Mutating a minibinder against a Varibaculum DUF4352 protein

The binder covered a surface of the DUF4352 domain-containing protein from Varibaculum made up of loops, a short helical turn and the neighbouring strands. Exposed isoleucines and a phenylalanine lay there among acidic residues, asparagines and lysines. The structures and binding outcomes described here were all computed from a model, and none was measured.

Target sequence: MPVDSKEEKTDQVGDKYLLVTVTYKNTGSEPVDYNEFDWKQTSDSGNMKDPEIPVLDEEPLGDGSLKAGGTVTGIVPVKPEAASISYFANIIDKEAVATWLLK

Starting binder sequence: MLKIDTTVTEEDGYYYIEIELVYEKDGRSFRGVLEAIFPKSADVKIINQWARNARRALIKASREAL

Here is the predicted structure of the unmutated complex.
């Protein structure tokens, strides 16, 4: 799943974020759930955290279900200084499926 | 500023999952925690659904408190 783009933004209460656009594509034959909290940001020091929750008009990726062949594109907010973003298949997995550098 | 953190630990055939939400700004604060324990044999989809609902509930509670 490629990171499509990123944009720095200040939210409605003055906090800054990096808005990372991600895309899910369900290439399988069964419905697949998606969730913005499948993604984690990692700092330069290696500290990994859940996405940020800004006060913005833009709707984040959220959560939902993709039917077979479906595609969804959405925003995962992270800290402006995040070094990478990683996708996890589920909440209990310890290893990311994939990692994208943001710098 | 609203922060949410998920912690997953495992012990003796169980997953211990804690989701914590913290808000702190302008002298106002909120901290909420939801926890669950699942056997490792549990369907991962059920665990994910719980986490999704827990995060949603914590965010809602924080907004009602502030």
């Amino acid at each position: 799943m490629p990171v499509d783009s990123k944009e720095e933004k200040t939210d409605q209460v003055g906090d800054k974020y990096l808005l990372v656009t991600v895309t899910y594509k369900n290439t399988g034959s069964e419905p697949v759930d998606y969730n913005e909290f499948d993604w984690k940001q990692t700092s330069d020091s290696g500290n990994m955290k859940d996405p940020e929750i800004p006060v913005l008009d833009e709707e984040p990726l959220g959560d939902g279900s993709l039917k077979a062949g479906g595609t969804v594109t959405g925003i995962v907010p992270v800290k402006p200084e995040a070094a990478s973003i990683s996708y996890f298949a589920n909440i209990i997995d310890k290893e990311a499926v994939a990692t994208w550098l943001l710098k | 500023m609203l922060k949410i953190d998920t912690t997953v630990t495992e012990e003796d055939g169980y997953y211990y999952i804690e989701i914590e939400l913290v808000y702190e700004k302008d002298g106002r604060s909120f901290r909420g925690v939801l926890e669950a324990i699942f056997p490792k044999s549990a369907d991962v989809k059920i665990i994910n659904q719980w986490a999704r609902n827990a995060r949603r509930a914590l965010i809602k509670a924080s907004r009602e408190a502030l």

The binder, 66 residues long, met this surface mainly with its first strand and its helix. The strand ran alongside the target's Asp50 and reached Ile53, Ile91, Ile92 and Lys94, while the helix stretched from the target's Asn90 towards Phe37 and Asp63. Each candidate was made from the template, meaning the best design up to that point, and compared with it. All mutations were in the binder.

Glu35Arg + Asn48Thr was predicted to be neutral, and the template stayed as it was. Position 35, on the third strand, made no lasting contact with the target with either charge. In the helix, Asn48 had rested against the target's Asn90 and hydrogen-bonded to the backbone of Ile91, whereas the shorter threonine only grazed them. The contacts do not explain why that loss was tolerated.

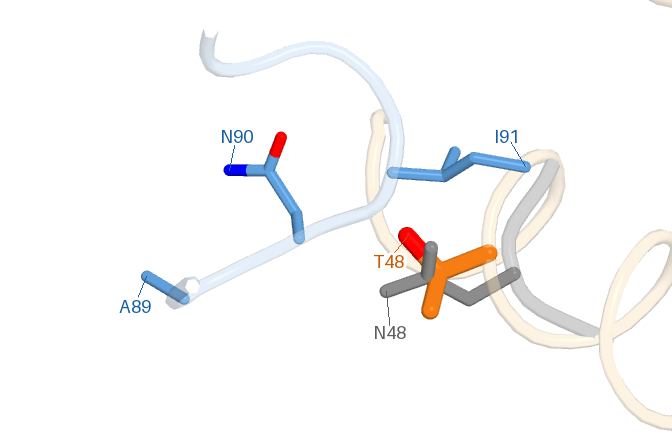
Asn48Thr beside the target's Ala89, Asn90 and Ile91, with the old side chain in gray, the new one in orange and target residues in blue. Here and below, any dashes link polar atoms that lie close in one sampled model; the description keeps to bonds found in a majority of the models.

Asp5Gly was predicted to leave binding about the same and was not kept. This first-strand aspartate had only brushed the target's Lys49 and Asp50, and glycine still brushed Asp50. The side chain apparently contributed little here.

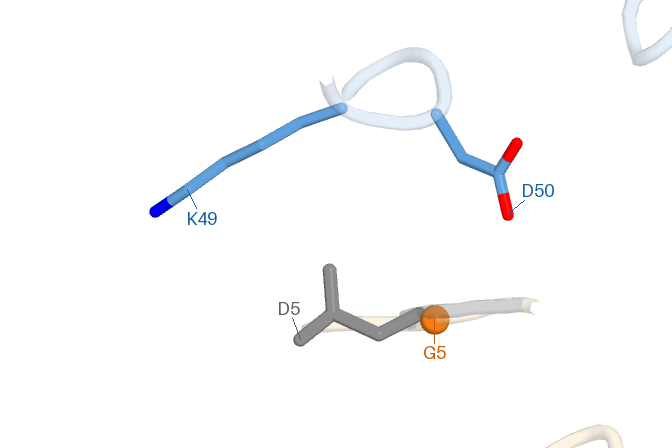
Asp5Gly with the target's Lys49 and Asp50.

For Leu2Ile the prediction was neutral, so leucine remained. Both isomers, near the start of the first strand, lay against the target's Ile53, suggesting that this hydrophobic contact was indifferent to where the side chain branched.

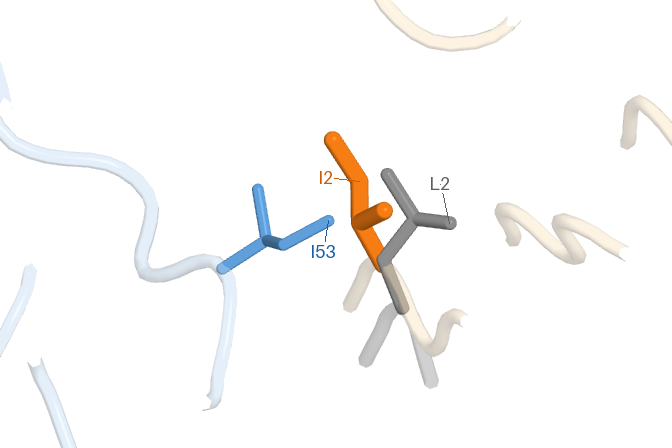
Leu2Ile with the target's Ile53.

Arg55His was predicted to boost binding and became the template. Histidine kept the contact that this helix position made with the target's Phe37. Around it, the binder's Ala51 came against the target's Ile91, and the binder's Ile59 reached Phe37. A compact, mostly uncharged ring may have let the helix settle more closely onto these hydrophobic residues than the long arginine had.

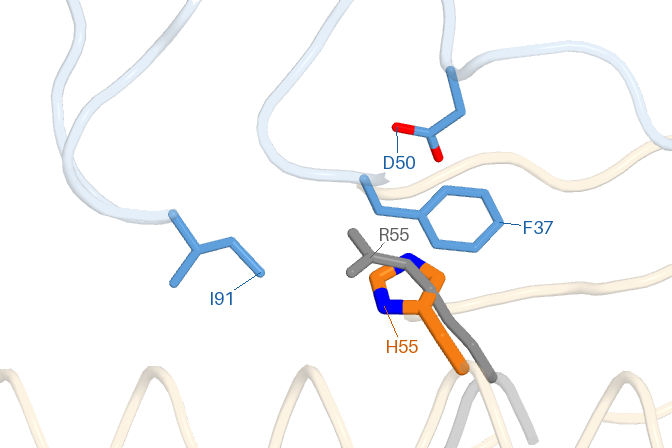
Arg55His with the target's Phe37, Asp50 and Ile91.

Asn48Val was predicted to be deleterious and was discarded. In this template, Asn48 hydrogen-bonded to both the target's Asn90 and the backbone of Ile91. Valine could make neither bond and merely skimmed Asn90, and the binder's Ile17 and Ala51 lost their hold on Ile91. Since the similarly shaped threonine had been tolerated, polarity may matter here, although that candidate had a different template and a second mutation.

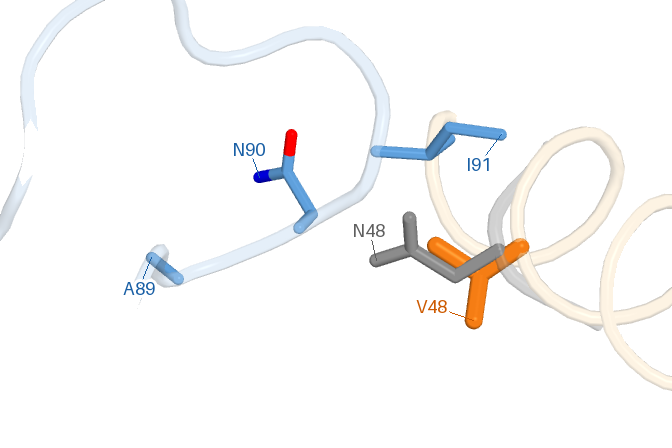
Asn48Val with the target's Ala89, Asn90 and Ile91.

The prediction for Tyr23Asp was beneficial, and it joined His55 in the template. Neither residue at this second-strand position had a persistent contact with the target, and the only change elsewhere was that the binder's Ile4 left the target's Ile53. The contacts offer no explanation for the gain.

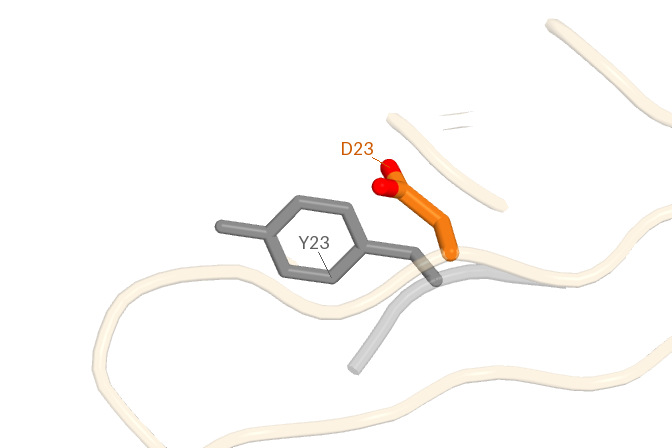
Tyr23Asp, with no target residue near enough to be drawn.

Val8Arg was predicted to diminish binding greatly and was rejected. From the first strand, valine had nestled against the target's Ile91 and Ile92. Arginine kept Ile92 and even hydrogen-bonded to its backbone, but it gave up Ile91 and brought a positive charge close to the target's Lys94. The binder's Ala51 also parted from Ile91. The new bond was probably poor compensation for disturbing a hydrophobic cluster and adding repulsion.

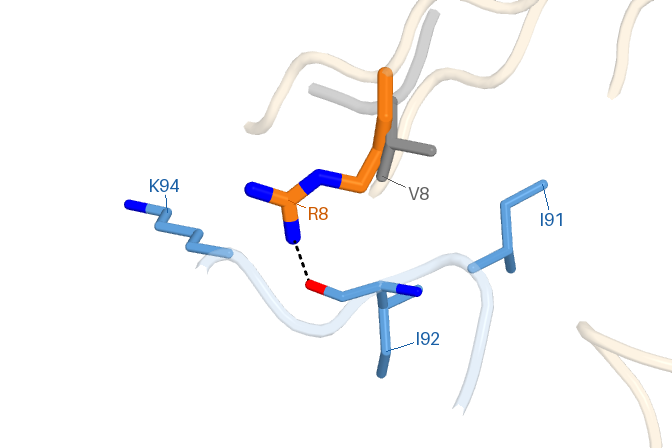
Val8Arg with the target's Ile91, Ile92 and Lys94.

Tyr15Ala was predicted to be strongly deleterious, so tyrosine stayed. Alanine still reached the target's Ile92 from the second strand, but neighbouring contacts gave way: the binder's Val8 lost Ile91, Val44 lost Ile92, and Asn48 lost its hydrogen bond to Asn90. New contacts around the binder's Ile4 and Asp5 did not make up for this. The large ring seems to have supported the whole arrangement around the two isoleucines.

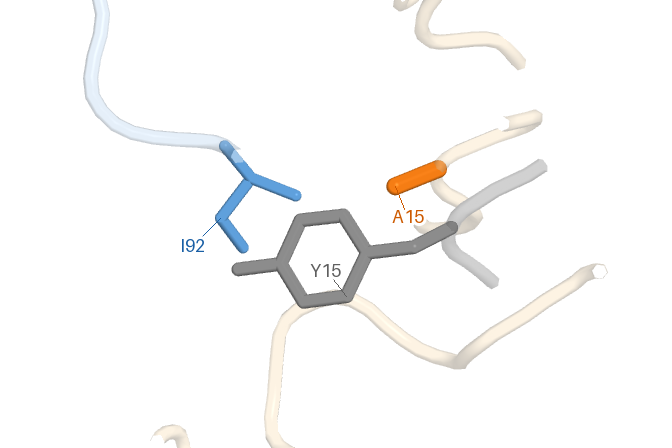
Tyr15Ala with the target's Ile92.

A large drop in binding was predicted for Met1Val + Asn48His, and neither mutation was carried forward. At the tip of the first strand, both methionine and valine made only glancing contacts, including with the target's Asp15 and Tyr17. His48 lost the asparagine's hydrogen bonds and sat loosely by the target's Asp38, Ala89, Asn90 and Ile91, while the binder's Val8 came away from both isoleucines. A ring too bulky for position 48 is the likelier cause, though the two mutations were not separated.

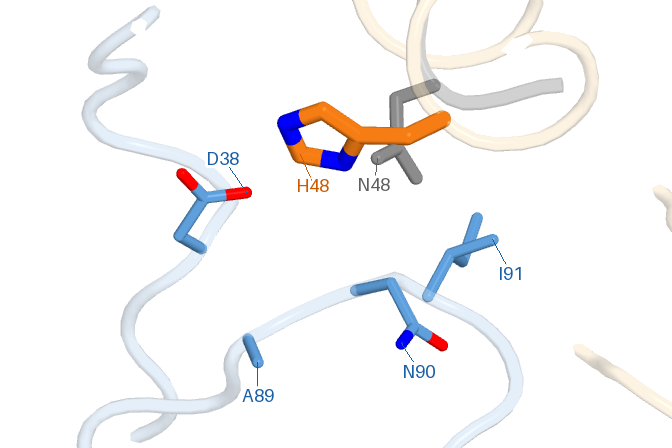
Asn48His with the target's Asp38, Ala89, Asn90 and Ile91.

Val44Tyr was predicted to diminish binding sharply and was set aside. This valine in the helix had fitted against the target's Asn90 and Ile92, and tyrosine retained only Asn90. Farther along, the binder's Asn48 lost its hydrogen bond to Asn90, and Arg52 switched its salt bridge from the target's Asp63 to Asp38. The ring may have been too large to sit there without displacing the helix.

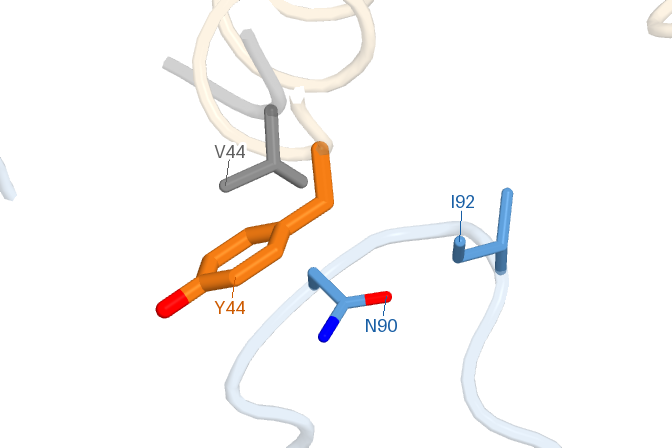
Val44Tyr with the target's Asn90 and Ile92.

Lys25Asp + His55Lys came out as strongly deleterious in the prediction, leaving the template unchanged. Position 25, on the second strand, stayed clear of the target with either residue. Lys55 still touched the target's Phe37 and formed a salt bridge with Asp50, but it also approached the target's Lys40, and the binder's Thr6 lost its hydrogen bonds to Asp50. The lysine may have disrupted that strand anchor. This would fit the earlier preference for histidine over another long cation, although a contribution from Asp25 cannot be excluded.

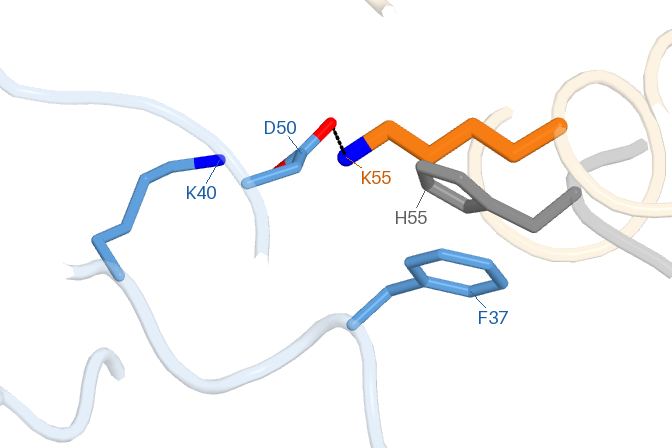
His55Lys with the target's Phe37, Lys40 and Asp50.

Ala51Tyr was predicted to reduce binding severely and was not adopted. Alanine had simply tucked against the target's Ile91 from the helix. Tyrosine kept that contact, leaned on Phe37, and hydrogen-bonded to the target's Lys40, Asp50 and the Phe37 backbone. Meanwhile, the binder's Ile4, Val8 and Ile17 lost contact with Phe37, Ile92 and Ile91, respectively. The ring probably acted as a wedge, gaining its own interactions at the expense of the strands' hydrophobic fit.

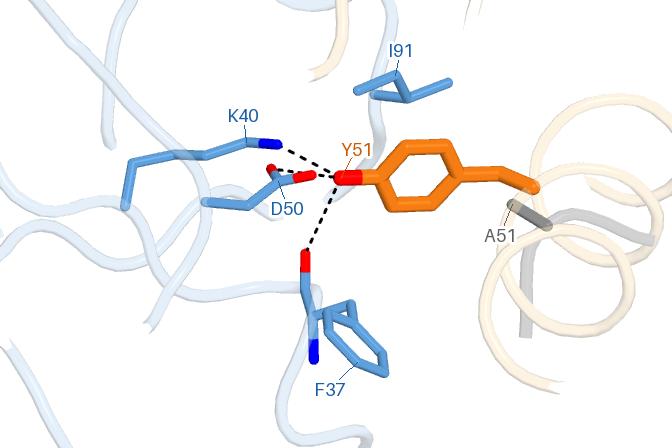
Ala51Tyr with the target's Phe37, Lys40, Asp50 and Ile91.

With Glu10Met, binding was predicted to diminish, and glutamate was retained. It had formed a salt bridge from the first strand to the target's Lys94, whereas methionine found no stable partner. No other contacts changed, so the missing charge pair was the likely cause.

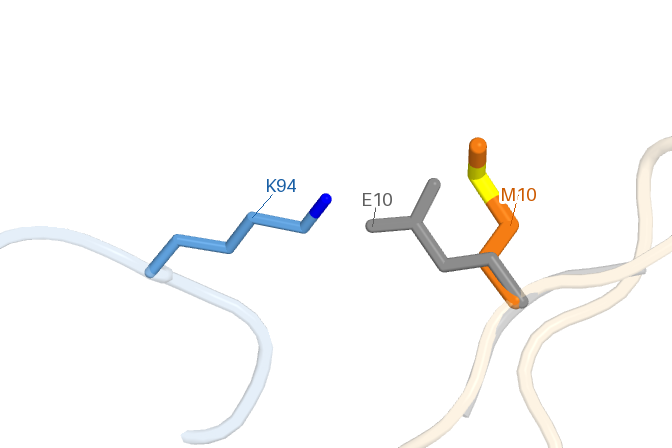
Glu10Met with the target's Lys94.

Lys3Glu + Arg56Tyr was predicted to be beneficial, and both mutations entered the template. Lys3 had made no sustained contact, but glutamate at this first-strand position formed salt bridges with the target's Lys49 and Lys79. Nearby, the binder's Asp5 gained contact with Lys49 and a hydrogen bond to the Asp50 backbone, despite lying near that residue's like charge. In the helix, position 56 traded a salt bridge with the target's Asp63 for hydrogen bonds to Asn35 and Glu36, with the ring lying against Glu36 and Phe37. Both substitutions made chemical sense, and the gain could not be assigned to either alone.

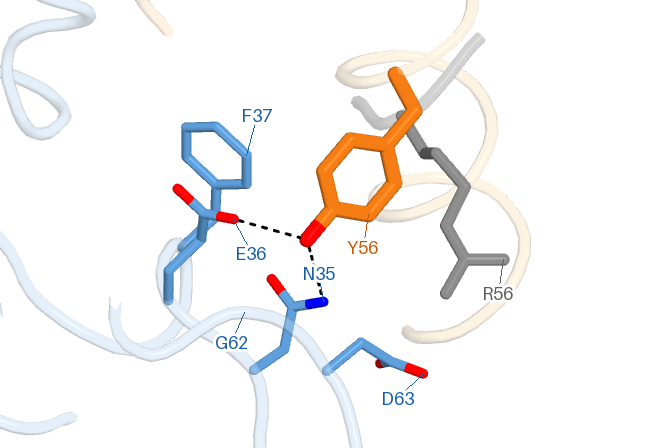
Arg56Tyr with the target's Asn35, Glu36, Phe37, Gly62 and Asp63.

Tyr56His was predicted to diminish binding, so the template kept its tyrosine. Histidine maintained none of the contacts with the target's Asn35, Glu36 and Phe37, and the binder's Arg52 lost its salt bridge to Asp38. The smaller ring presumably lacked the reach to cover this patch and hydrogen-bond to it.

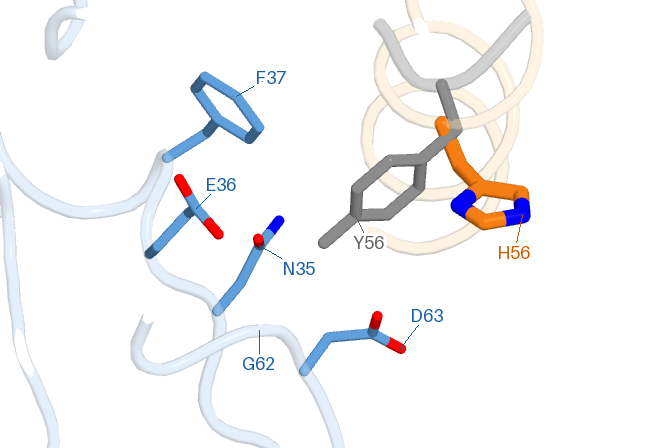
Tyr56His with the target's Asn35, Glu36, Phe37, Gly62 and Asp63.

Val44His + Tyr56Asn was predicted to be highly deleterious and was dropped. His44 preserved the valine's contacts with the target's Asn90 and Ile92, while Asn56 abandoned the patch around Glu36 and only skirted Asp63. The loss at position 56 echoed the histidine result, but a polar ring beside Ile92 may also have been costly, and their shares could not be separated.

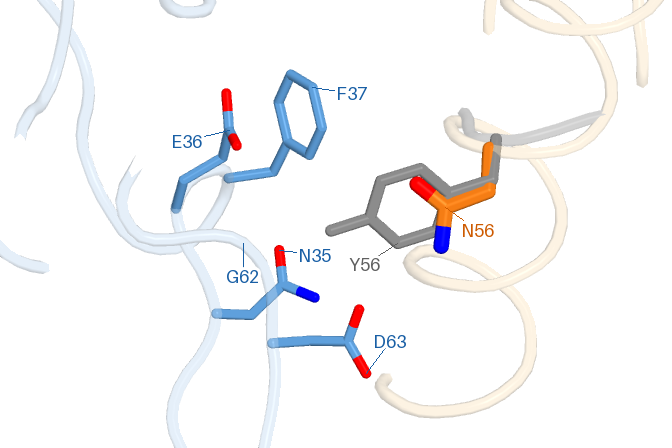
Tyr56Asn with the target's Asn35, Glu36, Phe37, Gly62 and Asp63.

The best design overall carried Lys3Glu + Tyr23Asp + Arg55His + Arg56Tyr. It was predicted to bind far better than the starting design, and its interface was modelled with confidence.

Final binder sequence: MLEIDTTVTEEDGYYYIEIELVDEKDGRSFRGVLEAIFPKSADVKIINQWARNAHYALIKASREAL

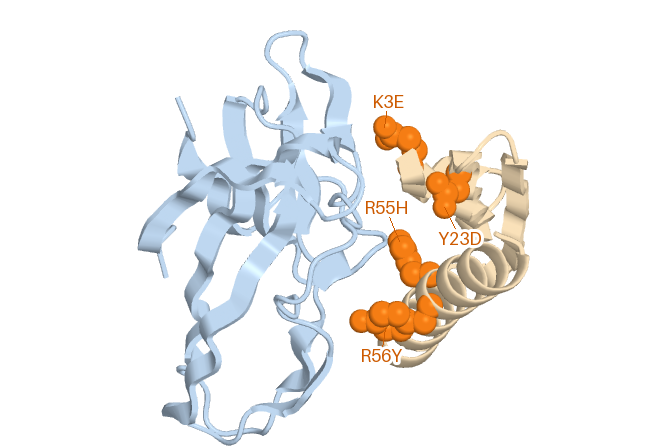
The whole final complex, with the target in pale blue, the binder in pale orange and the side chains that differ from the start as orange spheres.

Taken together, the predictions favored a close hydrophobic fit around the target's Ile91 and Ile92, with compact binder residues at Val8, Val44 and Ala51 and a large ring at Tyr15. Next to this cluster they favored a small polar side chain at position 48, where asparagine hydrogen-bonded to the target's Asn90 and Ile91 backbone. At the target's Phe37, the preferred binder residues were histidine at 55 and tyrosine at 56, with Ile59 alongside. Along the binder's first strand, the favored design had an aliphatic residue at position 2 for Ile53, Thr6 hydrogen-bonded to Asp50, and glutamates facing the target's lysines: Glu10 for Lys94 and, less directly tested, Glu3 for Lys49 and Lys79. Asp23 was also favored, for no evident interfacial reason.

The predictions argued against bulky replacements at binder positions 8, 44, 48 and 51, smaller side chains at 15 and 56, long cations at 55, and removal of the charge at 10. New hydrogen bonds or salt bridges were not enough to improve predicted binding when the surrounding fit was lost.